The target was a putative pre-16S rRNA nuclease from Candidatus Berkelbacteria.

Target sequence: MRSKSMKILGLDVGQRRIGVAKASDGTVASFGIVESANLSEAIQKIGQICRQEQIEKIVVGLPRYRHTLQADKIHKFALELAKNLAMAVEFVDETLTSKEAERLLAESGLNPKSKKFKEEVDKLSAKMILEQYLNQ

Starting minibinder sequence: DENGEPITKAVFKAKLSFYIVLIQQLKDFIEENRQIIKSSKSSFKEKRQARKDRRQAIVDLKESERKKRDLIIRYANQ

Computed backbone of the complex, before any changes:
Amino acid sequence: MRSKSMKILGLDVGQRRIGVAKASDGTVASFGIVESANLSEAIQKIGQICRQEQIEKIVVGLPRYRHTLQADKIHKFALELAKNLAMAVEFVDETLTSKEAERLLAESGLNPKSKKFKEEVDKLSAKMILEQYLNQ
Amino acid sequence: DENGEPITKAVFKAKLSFYIVLIQQLKDFIEENRQIIKSSKSSFKEKRQARKDRRQAIVDLKESERKKRDLIIRYANQ
């Protein structure tokens, strides 16, 4: 492992979209959105990004606890990533970062119900997830 | 794992990380709802919902703690 920095991918996992951020050489930046029809396609696309960007670890946001299936789905997705990509996967608490991303983007002038707004929230949330992980 | 194959180190660490984060979220949620139940500022409806949510979270906490223990034991014994 290089002493300078580790290349890490941050994920904000939603039902249809995954917000993606990357940390490299001391910089955390939004990277993009991954859309997929199913679990296998999502894993393939994330794997492609990991290979292209030489990612060494994946960090996944775990949203605020609710008694729902969402946490289980995110858990299963992350386990398949760890298994299929043979990569380190860790979780961070997303309770505050997702809410803060929405708050900041509410000031943007974008329509909160638009796809664009939701994509920008997802990307910013993924960035904040990585920032939180790195500040631990 | 479910198929009888050994759990890889990567899968073990991912599962362990999940339960650690989830358990802390559950503890925080239980405490948040306890404060709602105790607060004179909470409405009857809010207190009723908080009691229901807290009871469910306690069940989920116990299950998550059990799963974490089982995971550690299984990995240690393979």
């Amino acid at each position: 492992m290089r002493s300078k920095s580790m290349k890490i991918l941050g994920l904000d996992v939603g039902q249809r979209r995954i917000g993606v951020a990357k940390a490299s050489d001391g910089t955390v930046a939004s990277f993009g959105i991954v859309e997929s029809a199913n679990l296998s396609e999502a894993i393939q696309k994330i794997g492609q990004i990991c290979r292209q960007e030489q990612i060494e670890k994946i960090v996944v946001g775990l949203p605020r606890y609710r008694h729902t299936l969402q946490a289980d789905k995110i858990h299963k997705f992350a386990l398949e990533l760890a298994k299929n990509l043979a990569m380190a996967v860790e979780f961070v608490d997303e309770t505050l970062t997702s809410k803060e991303a929405e708050r900041l983007l509410a000031e943007s002038g974008l329509n909160p119900k638009s796809k664009k707004f939701k994509e920008e929230v997802d990307k910013l949330s993924a960035k904040m997830i990585l920032e939180q992980y790195l500040n631990q | 794992d479910e198929n009888g194959e050994p759990i890889t180190k990567a899968v073990f660490k991912a599962k362990l990380s999940f339960y650690i984060v989830l358990i802390q979220q559950l503890k925080d949620f239980i405490e948040e709802n306890r404060q709602i139940i105790k607060s004179s500022k909470s409405s009857f409806k809010e207190k009723r919902q908080a009691r229901k949510d807290r009871r469910q979270a306690i069940v989920d906490l116990k299950e998550s703690e059990r799963k974490k223990r089982d995971l550690i034991i299984r990995y240690a014994n393979q």

All structures and outcomes described here were computed by a model, and none was measured in an experiment.

The binder mutation K38->L was predicted to leave binding essentially unchanged from the starting design. Position 38 lay in the binder's first helix, where neither the charged lysine nor the nonpolar leucine kept a stable contact with the target. The starting design remained the best design so far.

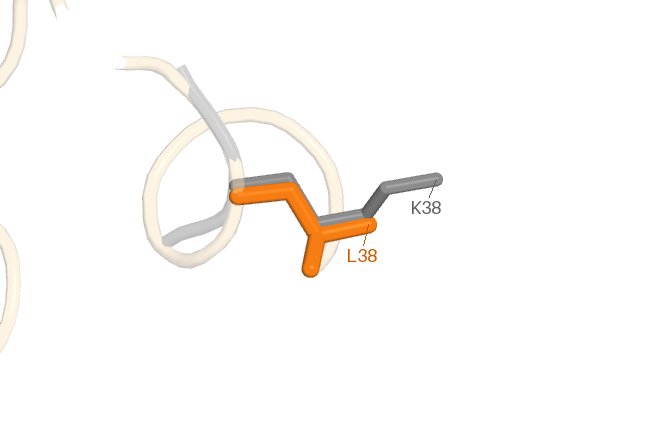
K38->L is shown with the old side chain in gray and the new one in orange; target residues, blue in close-ups, are too distant to appear. The close-ups each come from a single predicted structure, whose polar contacts are dashed; the text goes by what most predictions agree on, which may be fewer bonds.

L22->M, also in the first helix, made no appreciable difference to predicted binding. The leucine had only grazed target L62 and Y65, whereas the longer, more flexible methionine settled against L62. Binder V21 meanwhile lost its packing against target V92, which may have offset any gain. The mutation was not kept.

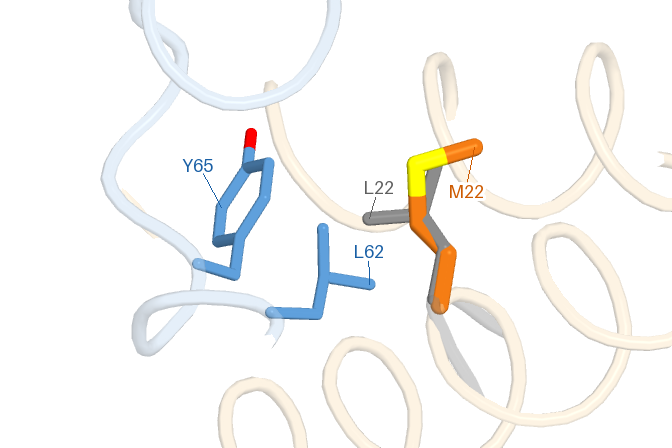
L22->M is shown beside target L62 and Y65.

F18->N was predicted to weaken binding greatly. From the first helix, binder F18 had nestled against target L62, A71, H75 and F91, and without it the binder could not be placed with confidence. The small, polar asparagine probably could not replace an aromatic ring in this largely hydrophobic site, and F18 was retained.

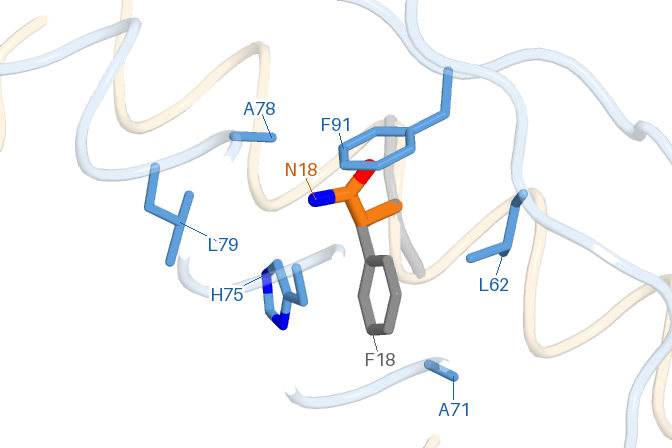
F18->N is overlaid on the earlier design's pose, among target L62, A71, H75, A78, L79 and F91.

Predicted binding held steady with Y19->F. The first-helix tyrosine had rested against target H75, while phenylalanine, which lacks the hydroxyl, only brushed it. Neither the hydroxyl nor the closer packing appeared to contribute much, and the mutant was set aside.

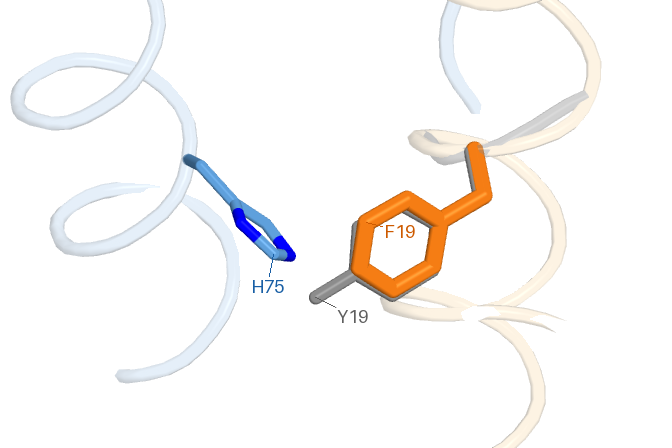
Y19->F is shown next to target H75.

A10->L was predicted to strengthen binding. Near the start of the first helix, the alanine had scarcely reached target A82 and M87. Leucine packed against A86, M87 and A88 in a target loop, suggesting that its larger nonpolar side chain buried surface that a methyl group had left exposed. This mutant became the best design so far.

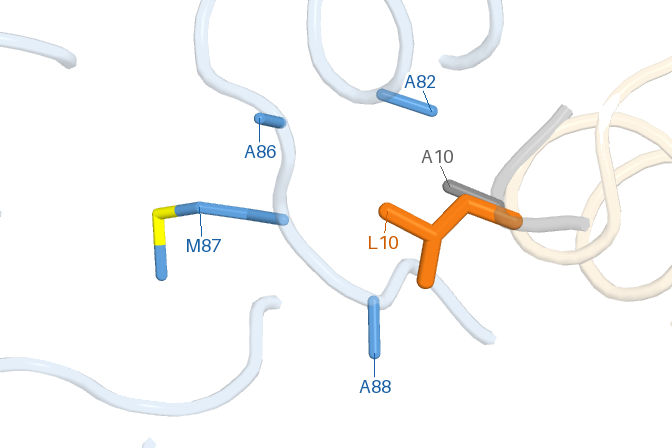
A10->L is shown with target A82, A86, M87 and A88.

Adding K15->S and L26->I together was predicted to strengthen binding further. Both sites lay in the first helix. At binder position 15, serine preserved the lysine's packing against target L79 and added a hydrogen bond to target H75. At position 26, isoleucine lay against target Y65 as leucine had. Binder V11 also gained contact with target L79, and binder A14 and Y19 recovered their original packing against target V89 and H75, respectively. The short serine may have let the helix sit closer, although this mutant alone could not separate the two mutations. Both joined L10 in the best design so far.

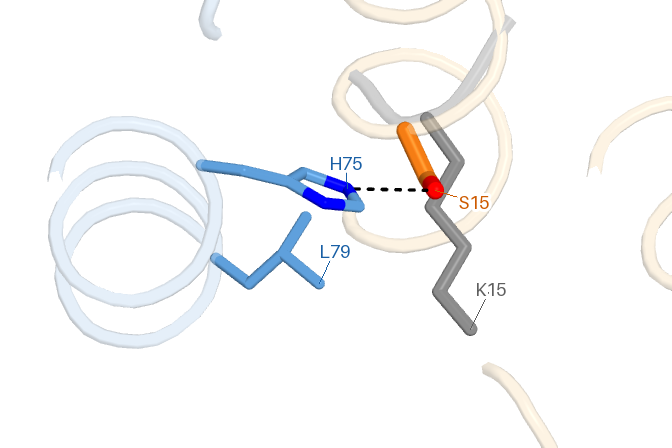
K15->S is shown with target H75 and L79.

The pair V21->W and F29->L was predicted to weaken binding sharply and was discarded. In the first helix, V21 had fitted against target L62, F91, V92 and D93, but tryptophan kept only L62. Binder L29 still met target Y65, as F29 had. Elsewhere, binder S17 lost its hydrogen bond to the target F91 backbone, and binder V11 and A14 parted from target L79 and V89. A new salt bridge from binder D1 to target K83 and new packing of binder V11 and L22 against target A82 and Y65 did not compensate. The bulky tryptophan may have pushed the helix off the target strand, but neither mutation was tested alone.

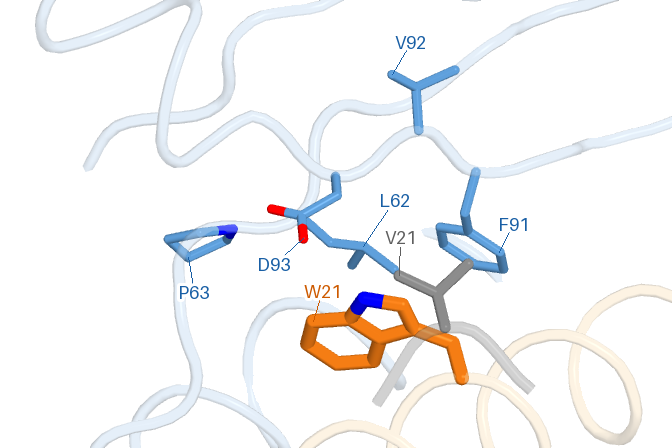
V21->W is shown among target L62, P63, F91, V92 and D93.

E32->Q had little effect on predicted binding. The first-helix glutamate had formed a salt bridge with target R64, whereas the neutral glutamine found no lasting partner. The ion pair therefore seemed dispensable, as is common where water competes for charged groups. The best design so far kept E32.

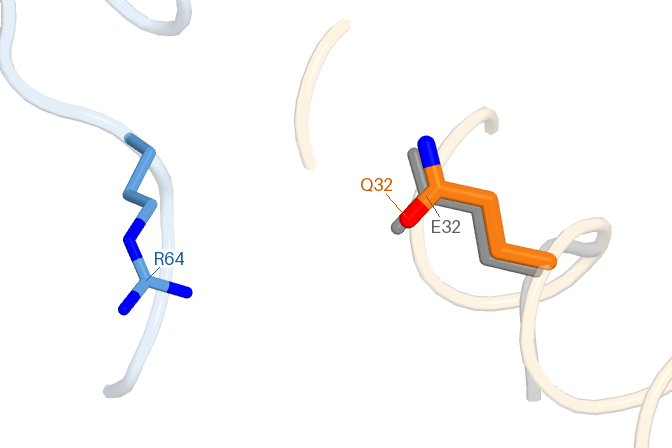
E32->Q is shown near target R64.

Reversing the charge with E32->K likewise left predicted binding about the same. The salt bridge to target R64 disappeared again, and lysine made no persistent contact in its place, perhaps because it could turn away from the like-charged arginine. This mutation was not adopted either.

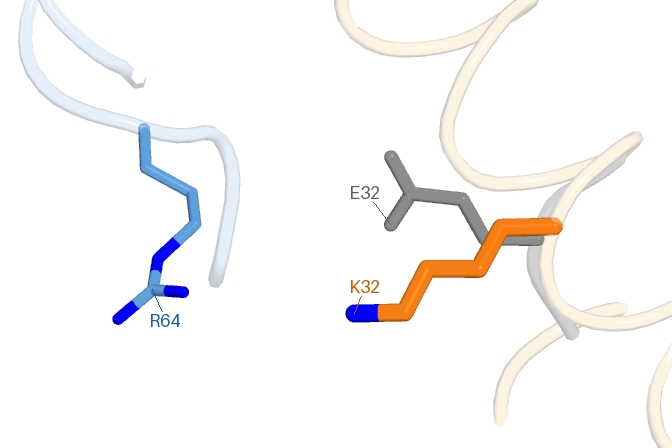
E32->K is shown near target R64.

I26->V was predicted neither to strengthen nor to weaken binding. Valine still packed against target Y65, although binder S15 lost its packing against target L79. A smaller branched side chain apparently covered the tyrosine well enough, but offered no advantage, so I26 stayed.

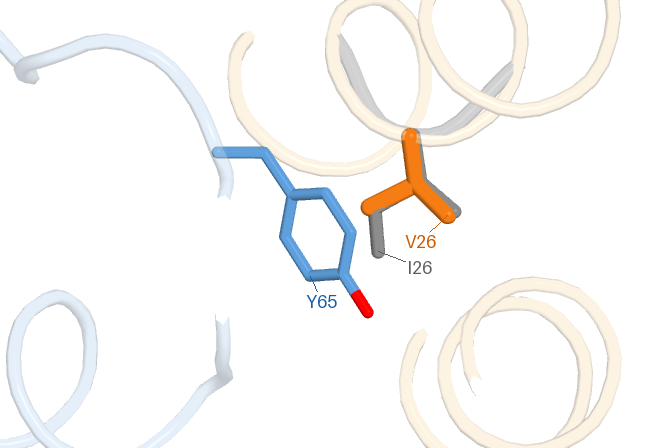
I26->V is shown beside target Y65.

In the binder's second helix, Q56->M produced no clear change in predicted binding. Glutamine in the best design so far made only glancing contact with target Y65, and methionine did the same, so the more hydrophobic side chain probably found little to bury. Binder V11 lost its packing against target L79 at no evident cost. The mutation was not carried forward.

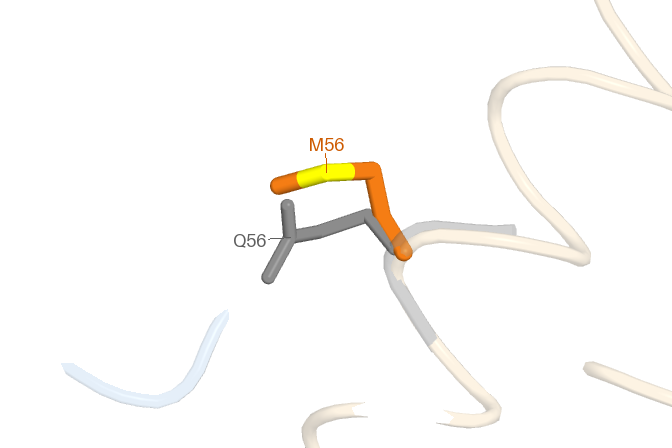
Q56->M is shown with no target residue near enough to draw.

Combining S15->H with F18->Q was predicted to weaken binding severely. The mutations removed both the serine that hydrogen-bonded to target H75 and the ring that lay against target L62, A71, H75 and F91. No reliable pose emerged from which to read new contacts. The result resembled that of F18->N and was consistent with a need for the ring, though histidine at binder position 15 may also have contributed. Both mutations were rejected.

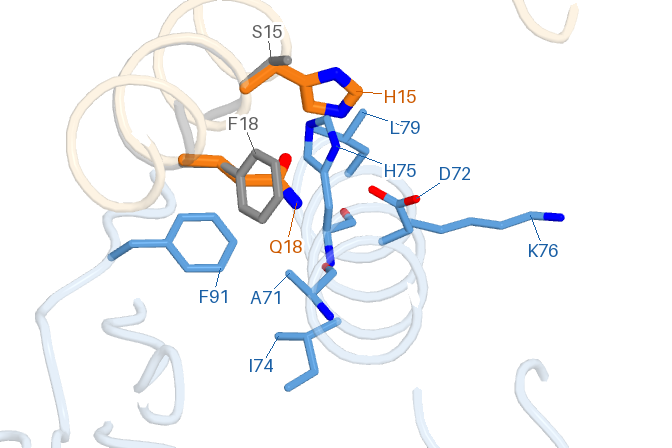
S15->H and F18->Q are overlaid on the earlier design's pose, with target residues including A71, H75, L79 and F91.

The mutant carrying E2->V and F18->R was also predicted to weaken binding greatly, and it was dropped. Its position on the target was uncertain. Binder E2 had sat in a loop without sustained target contact, making the change at position 18 the likelier cause, though it was not isolated. Arginine would have brought a charge into the mostly nonpolar site that phenylalanine had occupied.

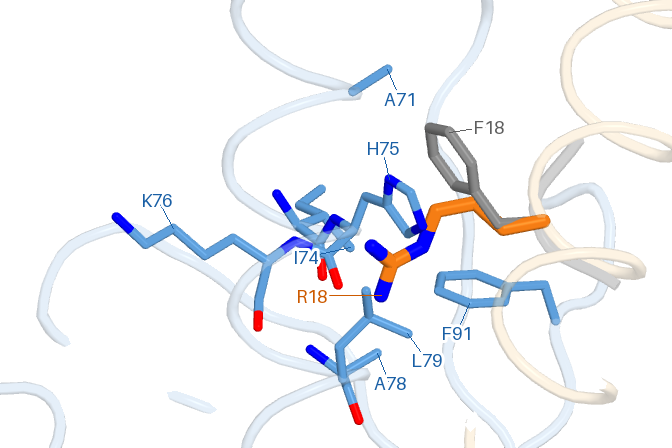
F18->R is overlaid on the earlier design's pose, with target residues including A71, H75, A78, L79 and F91.

Together, Y19->N and D60->Y were predicted to weaken binding. Asparagine at binder position 19 only skimmed target H75, against which the tyrosine had packed. In the second helix, Y60 preserved the aspartate's packing against target Y65 and T68 but lost its hydrogen bond to Y65. Binder V11 also slipped from target L79. Looser contacts with H75 and L79 had been tolerated in earlier mutants, which pointed tentatively to the lost hydrogen bond or added bulk at position 60, without excluding a cost from removing the ring at 19. Neither mutation was kept.

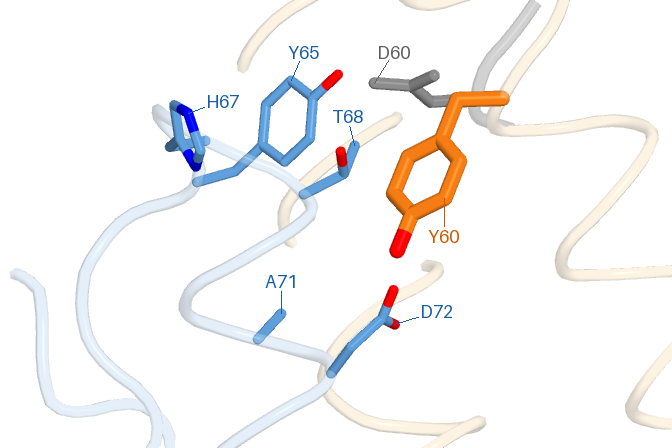
D60->Y is shown with target Y65, H67, T68, A71 and D72.

With A14->S, predicted binding stayed about level. The first-helix alanine had packed against target V89, and serine instead hydrogen-bonded to that residue's backbone. Binder L22 gained packing against target A71, while binder S15 lost it against target L79. These exchanges may have roughly cancelled, and A14 was retained.

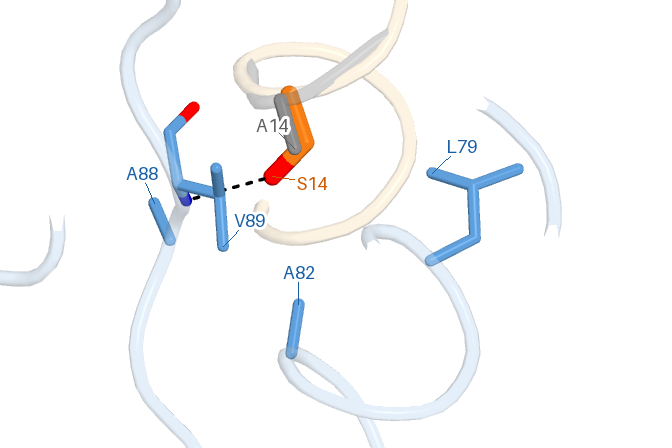
A14->S is shown with target L79, A82, A88 and V89.

T8->P was predicted to be neutral for binding. Neither residue engaged the target consistently from this binder loop, which apparently tolerated the rigid proline backbone. The best design so far was unchanged.

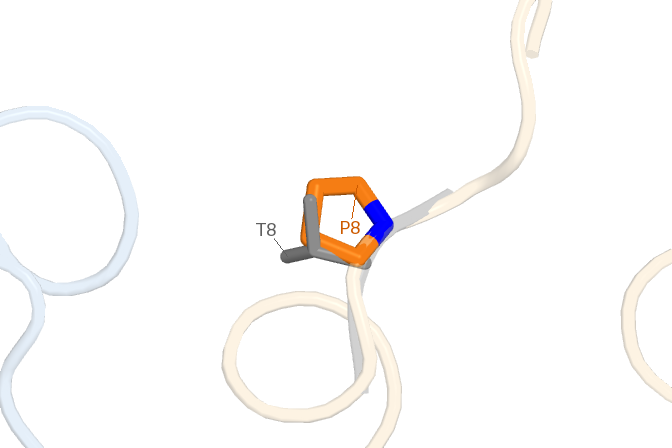
T8->P is shown with no target residue within drawing range.

The reversion I26->L left predicted binding much as it was and was not adopted. Leucine packed against target Y65 as isoleucine had, while binder V11 lost its packing against target L79. Because this mutant retained S15, it suggested that K15->S had supplied most of the earlier gain from the pair K15->S and L26->I.

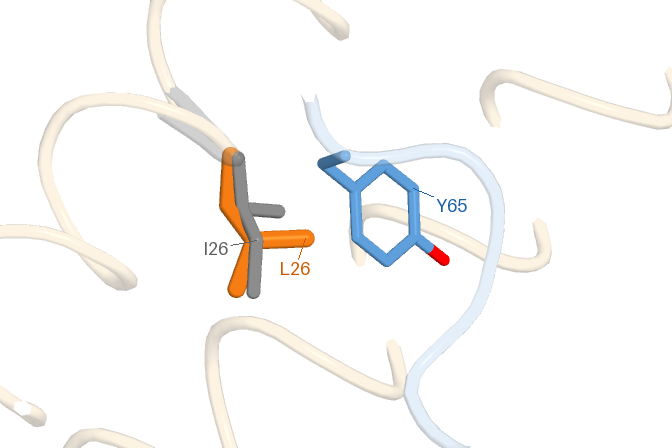
I26->L is shown beside target Y65.

The best design overall carried A10->L, K15->S and L26->I. Together these mutations were predicted to strengthen binding greatly over the starting design, and the interface was modelled with confidence.

Final sequence: DENGEPITKLVFKASLSFYIVLIQQIKDFIEENRQIIKSSKSSFKEKRQARKDRRQAIVDLKESERKKRDLIIRYANQ

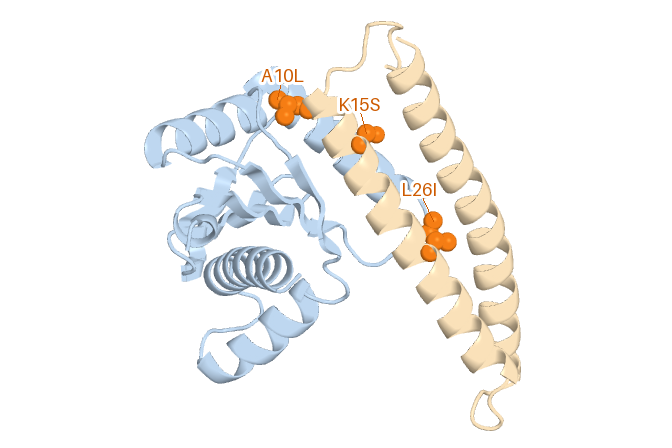
The final complex is shown with the target in pale blue, the binder in pale orange and the side chains changed by A10->L, K15->S and L26->I as orange spheres.

The predictions favored a binder whose first helix carried most of the interface, anchored by the aromatic F18 against target L62, A71, H75 and F91. They preferred a larger hydrophobic side chain at binder position 10, reaching target A86 to A88, and a small hydrogen-bonding one at 15, beside target H75. The compact binder V21 fitted against the target strand, flanked by polar residues that were never varied: binder S17 hydrogen-bonded to the target F91 backbone, and binder Q25 to target D93 and the backbones of L62 and P63. Target Y65 was met by binder F29, by a hydrogen bond from binder D60, and by an aliphatic residue at 26, where leucine, isoleucine and valine served similarly. The single mutations tried at binder positions 8, 14, 19, 22, 32, 38 and 56 made little difference. The predictions argued most strongly against polar or charged replacements for binder F18 and, on the evidence of paired mutations only, against bulky aromatic residues at 21 and 60.